The target is the cell fate regulator YlbF (YheA/YmcA/DUF963 family) from Caldanaerobius.

Target sequence: MVNVHDAAYALASAIENCEEYKRLVEAKKKIEANPKNKEMLQDFHQKQLNYQTKQMMGEKADEELKQLQNLYRVLSMNMDLNEYLQAEYSFSTLVADVYKIIGDVLEKVRM

Starting minibinder: ESFAEFQKRLVESGRPKEAKALFKEFLRSGLIPFEEMQRWVEEALKDPRLREVYKRALREVLNE

The predicted pose of the binder on its target:
Amino acid sequence: MVNVHDAAYALASAIENCEEYKRLVEAKKKIEANPKNKEMLQDFHQKQLNYQTKQMMGEKADEELKQLQNLYRVLSMNMDLNEYLQAEYSFSTLVADVYKIIGDVLEKVRM
Amino acid sequence: ESFAEFQKRLVESGRPKEAKALFKEFLRSGLIPFEEMQRWVEEALKDPRLREVYKRALREVLNE
């Protein structure tokens, strides 16, 4: 007999204990310990959100994209910021895969 | 299958509320790498239905 709630809690625990999560947590601690890097990352994330919003609302965002591409290059040259960006990507990919696995099961019941 | 392709498949199969909910979770957590964001924008600009889903998700999260 399978208990789905137990499996879901086990999955959440597995996510919190995986290397991708630990890598992101450690990278985040290093960023937060450095006010300059923290400010740069916060600025980058805010500009990223602004760009996304403009594009979805149909507004012109060519300058925002250029700024983001330049900022990404700068962040990537800093050891701690680059590690954060890589850890973010790695963990985001894992989370997306988990959602896809669950979503594919739900899609089967529709057809 | 990439996450962007999965989101598109959800919308095309008549499941736009699920696509919106998933995108909102990534927005709330801040777990949107720059490379993935570019892919999501590119796909949304090609597909008006996906763009509308993302637009509504952004409005909702920004108003929280």

All structures and binding effects here were computed rather than measured, so they may be mistaken.

## Trial 1: E18L

Swapping in E18L left an equally good predicted binder, and the starting design remained the current lead. In the binder's second helix, glutamate had only grazed the target's L106, while leucine rested against it. However, the binder's R15 lost its salt bridge to the target's E107, which may have cancelled the hydrophobic gain.

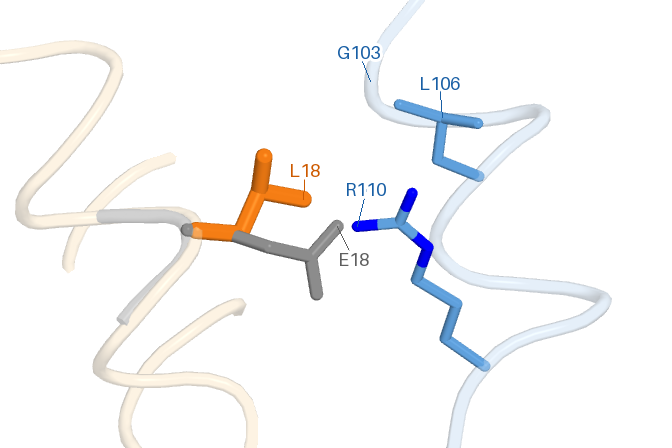
E18L near the target's G103, L106 and R110, with the old side chain gray, the new one orange and target residues blue. In every panel, a dashed line is a polar contact in that particular model; some don't hold up in repeat predictions, and the text doesn't count them.

## Trial 2: L58F

Relative to the current lead, L58F was predicted to bind far worse. This leucine in the binder's fourth helix had touched the target's M56, and phenylalanine also reached L49, Q52 and T53. Yet contacts shifted far away, where the binder's R15 lost the target's E107. The larger ring may have changed how the whole binder sat.

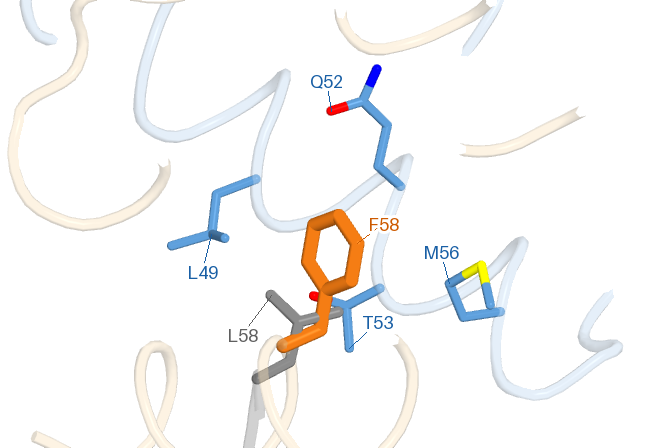
L58F beside the target's L49, Q52, T53 and M56.

## Trial 3: R9Y+A44L+R51W

With R9Y+A44L+R51W in place, the binder appeared to fall far short of the current lead, and it could not be placed reliably on the target. In its first helix, R9 had formed a salt bridge with the target's D104. A44 and R51, in its third and fourth helices, had touched the target's M56, with R51 also hydrogen bonding to that residue's backbone. Lost polar bonds and added bulk were both plausible causes.

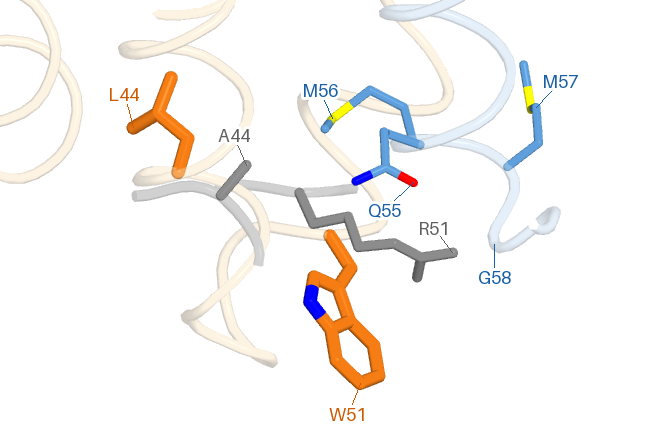
R51W and A44L, overlaid on the earlier design's pose, near the target's Q55, M56, M57 and G58.

## Trial 4: F34Y+R51K+L62F

When the binder took on F34Y+R51K+L62F, its predicted engagement with the target was badly impaired. In the binder's third helix, tyrosine kept F34's contacts with the target's F44, L68 and Y72 but lost Q69. Lysine at 51 still touched the target's M56 but lacked the backbone hydrogen bond, while phenylalanine at 62 met the target's L49 as leucine had. These conservative substitutions were costly together, though their separate shares were unknown.

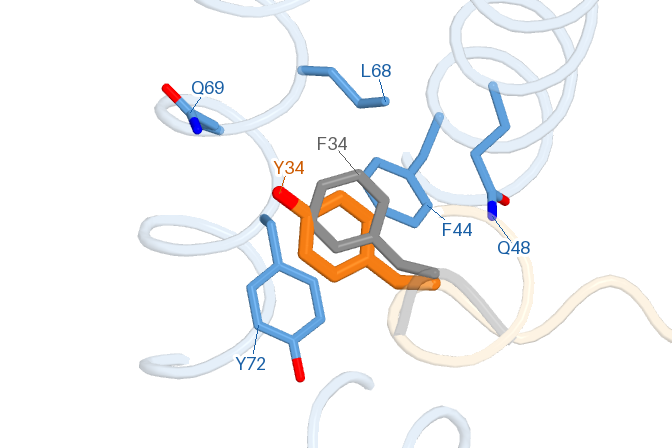
F34Y among the target's F44, Q48, L68, Q69 and Y72.

## Trial 5: L58I

The affinity prediction for L58I was a decline from the current lead. Isoleucine touched the target's Q52 and T53 but gave up leucine's contact with M56. The two side chains are the same size and branch differently, so this result and L58F suggested that the position depended on leucine's shape.

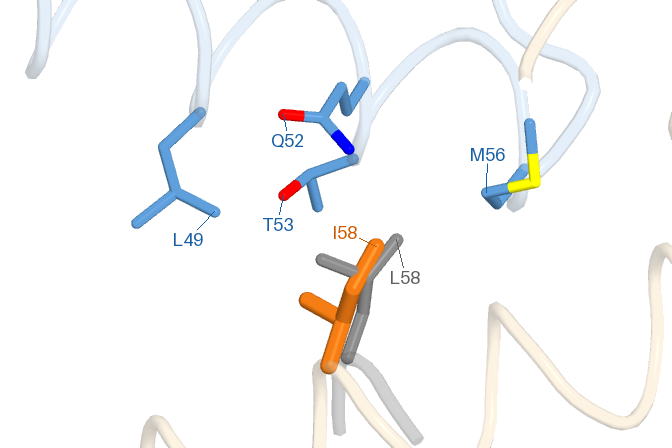
L58I beside the target's L49, Q52, T53 and M56.

## Trial 6: A44H

Swapping in A44H produced a much weaker predicted binder, with no dependable bound arrangement. The alanine's methyl group had sat against the target's M56. Histidine is larger and more polar, and since leucine here had also been part of a poor variant, limited room seemed a likely explanation.

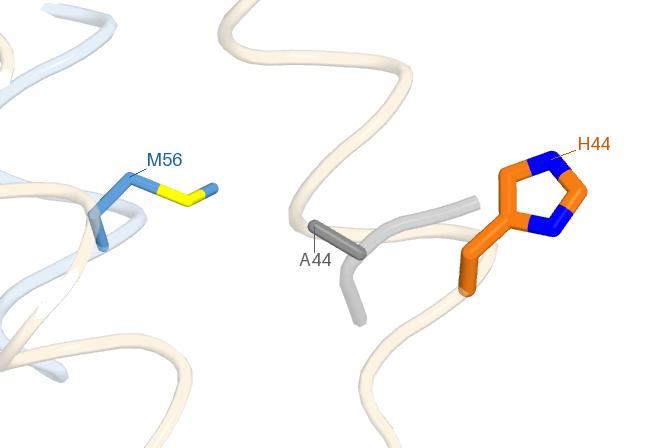
A44H, overlaid on the earlier design's pose, next to the target's M56.

## Trial 7: R51S

Compared with the current lead, R51S was expected to bind far worse, and its position on the target was uncertain. Arginine had lain against the target's M56 while donating a hydrogen bond to its backbone. Serine was presumably too short for either job.

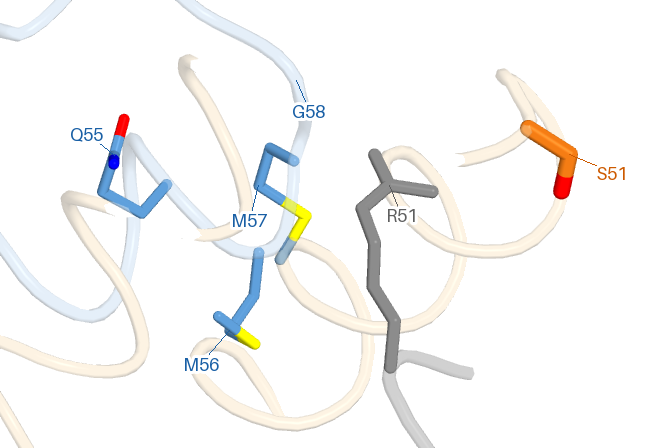
R51S, overlaid on the earlier design's pose, near the target's Q55, M56, M57 and G58.

## Trial 8: R51Y

With R51Y in place, the binder appeared to underperform the current lead by a wide margin, again without a trustworthy placement. Tyrosine offered bulk and a hydrogen bond donor, but on a rigid ring. Reaching the backbone of the target's M56 seemed to require arginine's flexible chain and guanidinium tip.

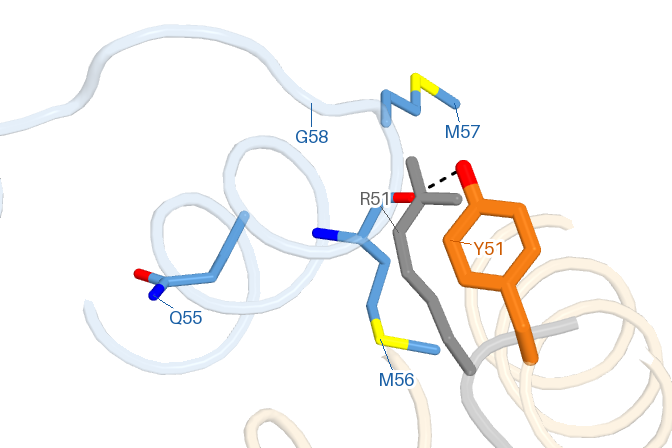
R51Y near the target's Q55, M56, M57 and G58.

## Trial 9: L31S

Once the binder took on L31S, its modelled engagement was severely impaired and no convincing complex emerged. From the loop between the binder's second and third helices, L31 had touched the target's F91 and made a backbone hydrogen bond to S92. Serine has the same backbone groups, so the missing hydrophobic side chain was the likelier problem.

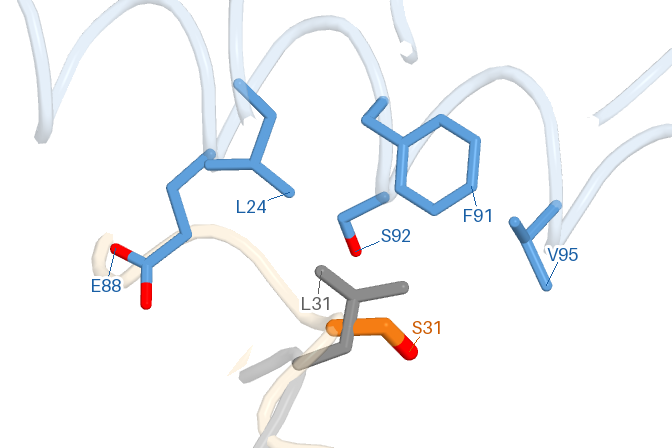
L31S, overlaid on the earlier design's pose, near the target's L24, E88, F91, S92 and V95.

## Trial 10: E25I+E35P+E36K

The affinity prediction for E25I+E35P+E36K was an improvement, and this variant became the current lead. In the binder's second helix, isoleucine settled against the target's Y99, which E25 had only brushed, while the binder's F26 lost that contact. Near the start of the third helix, where proline is often well tolerated, P35 gave up a hydrogen bond to the target's Y72 but lay against both Y72 and Y89. K36 kept the contact with the target's Y89 and added hydrogen bonds to S92 and T93.

Nonpolar side chains suit tyrosine rings, and lysine can donate hydrogen bonds to hydroxyl groups, but no substitution could be credited alone.

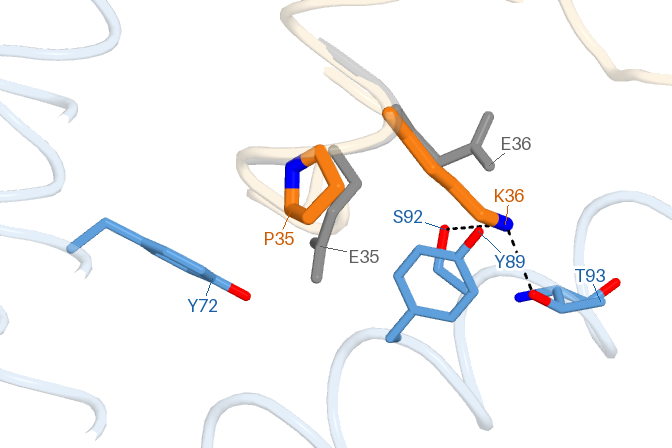
E36K and E35P beside the target's Y72, Y89, S92 and T93.

## Trial 11: F6Y

Swapping in F6Y gave a stronger predicted binder, which took over as the current lead. Both rings, in the binder's first helix, lay against the target's K100. The gains came elsewhere, including hydrogen bonds from the binder's R15 to the target's G103 backbone and from the binder's Q38 to the target's Q69. The added hydroxyl had no evident partner, so its effect may have been indirect.

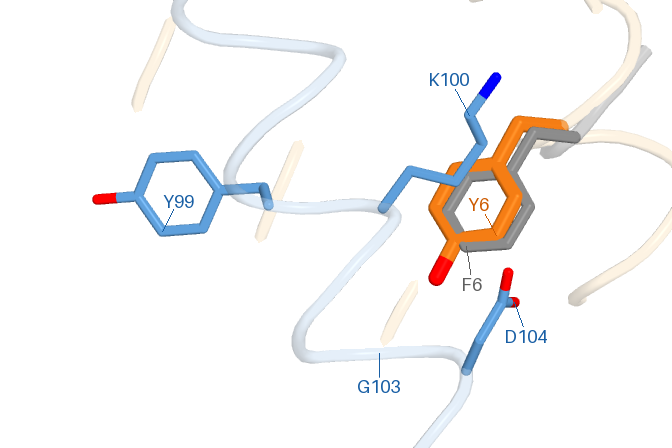
F6Y near the target's Y99, K100, G103 and D104.

## Trial 12: E1D+R9K+I32S

Relative to the current lead, E1D+R9K+I32S was predicted to bind far worse. At the binder's N-terminus, aspartate lost E1's backbone hydrogen bond to the target's K100. Lysine at 9 traded the salt bridge with the target's D104 for one with E107 and sat near the like-charged K100. Serine kept loop residue I32's backbone hydrogen bond to the target's Q48, though the binder's Q38 lost its bond to the target's Q69. The rearranged charges may have contributed, but no cause was isolated.

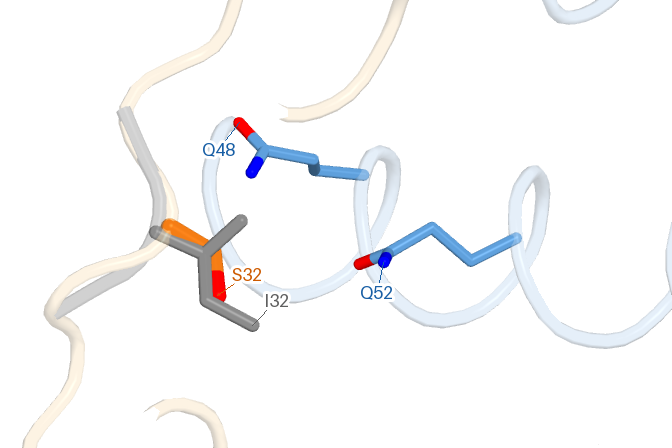
I32S beside the target's Q48 and Q52.

## Trial 13: K55E

With K55E in place, the binder appeared to match the current lead, and the substitution was not kept. Both side chains touched the target's M56 and M57 from the binder's fourth helix. The contact probably relied on their carbon stems, which would explain why reversing the charge mattered so little.

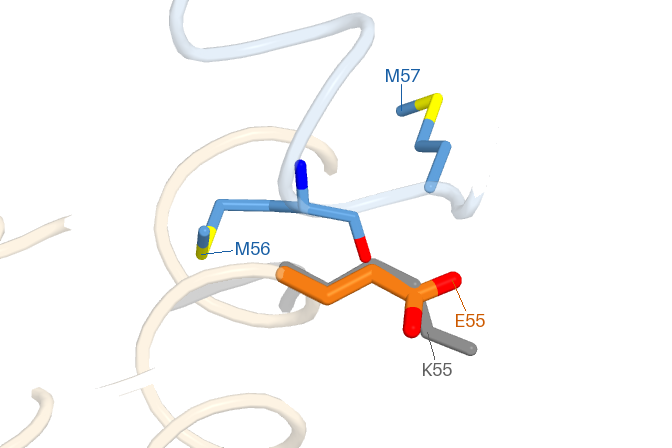
K55E beside the target's M56 and M57.

## Trial 14: F26A

When the binder took on F26A, its predicted engagement was impaired. From the binder's second helix, phenylalanine had covered the target's V95 and A96, whereas alanine made no lasting contact. The binder's Q38 also lost its hydrogen bond to the target's Q69. That small hydrophobic patch apparently needed a large side chain to reach it.

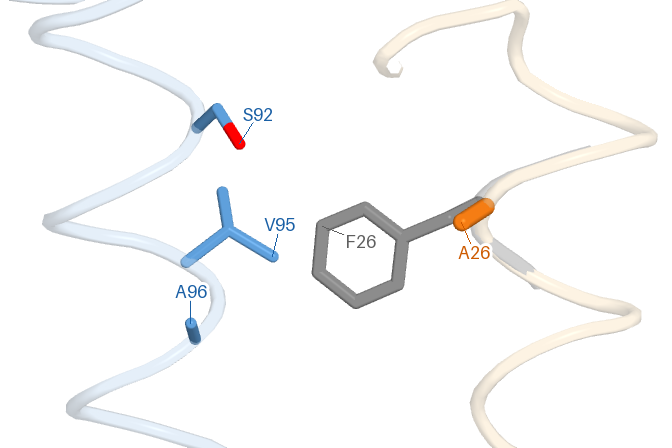
F26A near the target's S92, V95 and A96.

## Trial 15: E1Y+P33D+M37P

The affinity prediction for E1Y+P33D+M37P was a steep decline, with no reliable placement. The binder's E1 had bonded to the target's K100, its loop residue P33 had touched the target's E88, Y89 and S92, and its M37 had lain against the target's Q48, Y51 and Q52. Aspartate may have been repelled by E88, or proline at 37 may have distorted the binder's third helix, but these possibilities could not be separated.

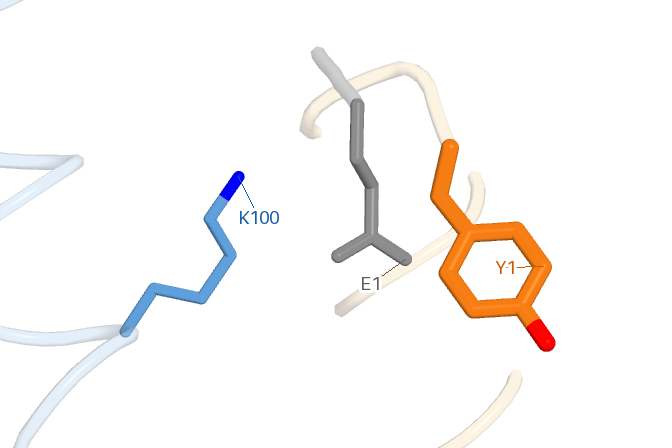
E1Y, overlaid on the earlier design's pose, near the target's K100.

## Trial 16: A4I

Swapping in A4I made for a stronger predicted binder, and it became the current lead. Neither side chain at this first-helix position kept contact with the target. Elsewhere, the binder's V41 and L45 gained contacts with the target's Y51 and M56 respectively, and the binder's Y54 hydrogen bonded to the target's Q52. The contacts did not explain how so distant a substitution helped.

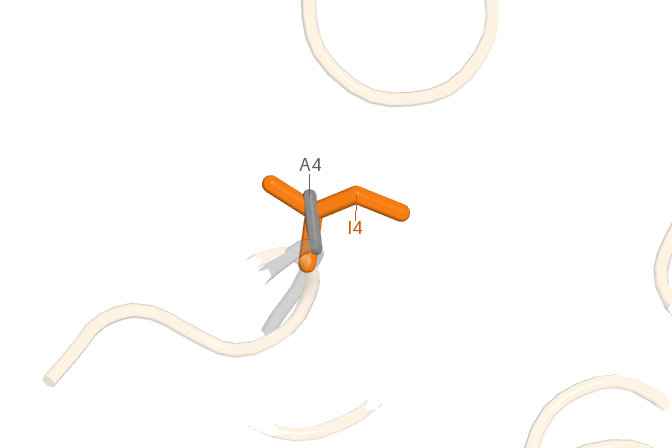
A4I, with no target residue close enough to be drawn.

## Trial 17: Y6K+R9K+K36R

Compared with the current lead, Y6K+R9K+K36R was predicted to bind worse. Lysine at 6 formed a salt bridge with the target's D104 but put a positive charge beside K100, where the ring had rested. Lysine at 9 lost steady contact, and the binder's E1 lost a salt bridge to the target's K100. Arginine at 36 kept the hydrogen bonds to the target's S92 and T93, so the first-helix substitutions seemed the likelier culprits.

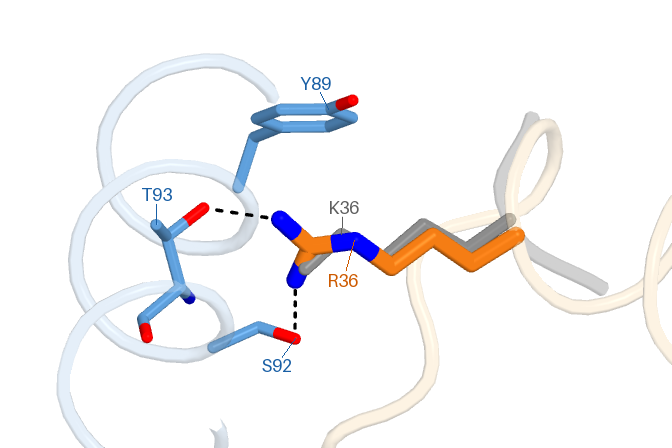
K36R beside the target's Y89, S92 and T93.

## Trial 18: F34L+R51K+L58Y

With F34L+R51K+L58Y in place, the binder appeared to trail the current lead badly. Leucine at 34 kept the target's F44, L68 and Y72 but lost Q48 and Q69. Lysine at 51 lost the backbone hydrogen bond to the target's M56 and hardly reached that residue. Tyrosine at 58 added contacts with the target's L49 and T53 and a hydrogen bond to Q52, but as with L58F, wider contact did not bring better predicted binding. Any of the three could have contributed.

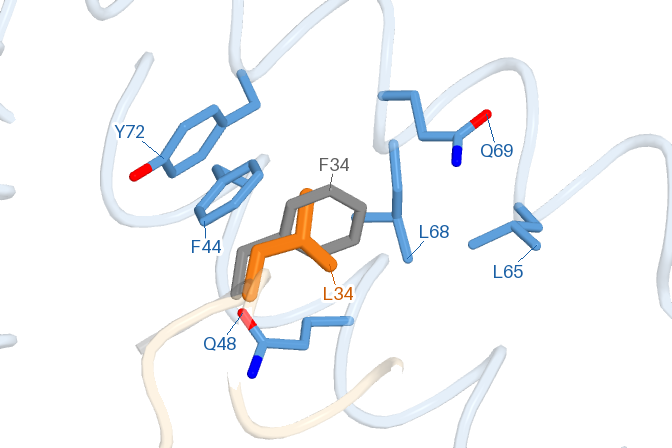
F34L among the target's F44, Q48, L65, L68, Q69 and Y72.

## What the predictions favored

The best design carried A4I+F6Y+E25I+E35P+E36K. It was predicted to bind far better than the starting design, with a confidently modelled interface.

Final minibinder: ESFIEYQKRLVESGRPKEAKALFKIFLRSGLIPFPKMQRWVEEALKDPRLREVYKRALREVLNE

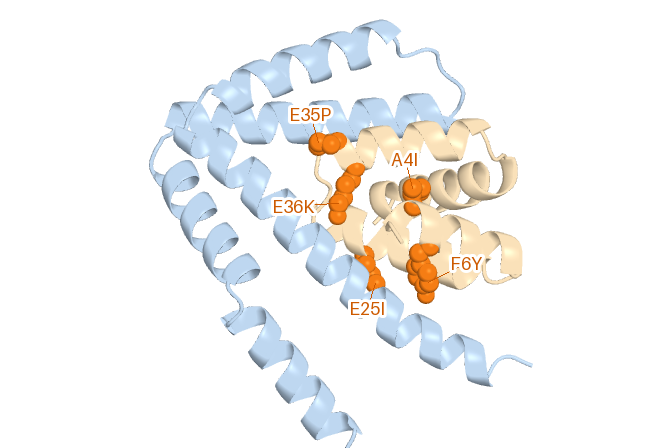
The final complex, with the target pale blue, the binder pale orange and side chains that differ from the start as orange spheres.

Around the target's M56, the predictions favored a precise fit: a small alanine at binder position 44, leucine at 58, and arginine at 51 to reach the backbone. Binder position 55 accepted either charge.

Along the target's stretch from Y89 to Y99, they favored hydrophobic cover, with the binder's L31 against F91 and its F26 over V95 and A96. The binder's I25, P35 and K36 helped as a group, supplying nonpolar contact with tyrosines and hydrogen bonds to the target's S92 and T93. Phenylalanine at binder position 34, against the target's F44, L68 and Y72, was never bettered, though it was only changed alongside R51K.

Near the target's K100, D104 and E107, the favored design had tyrosine at binder position 6 and salt bridges from its E1, R9 and R15, though the bridges' individual worth was not established. Isoleucine at 4 helped without touching the target.

The predictions argued against bulky rings at binder positions 44 and 58, small side chains at 26 and 31, and replacing R51, where every variant tried, alone or in combination, fared far worse.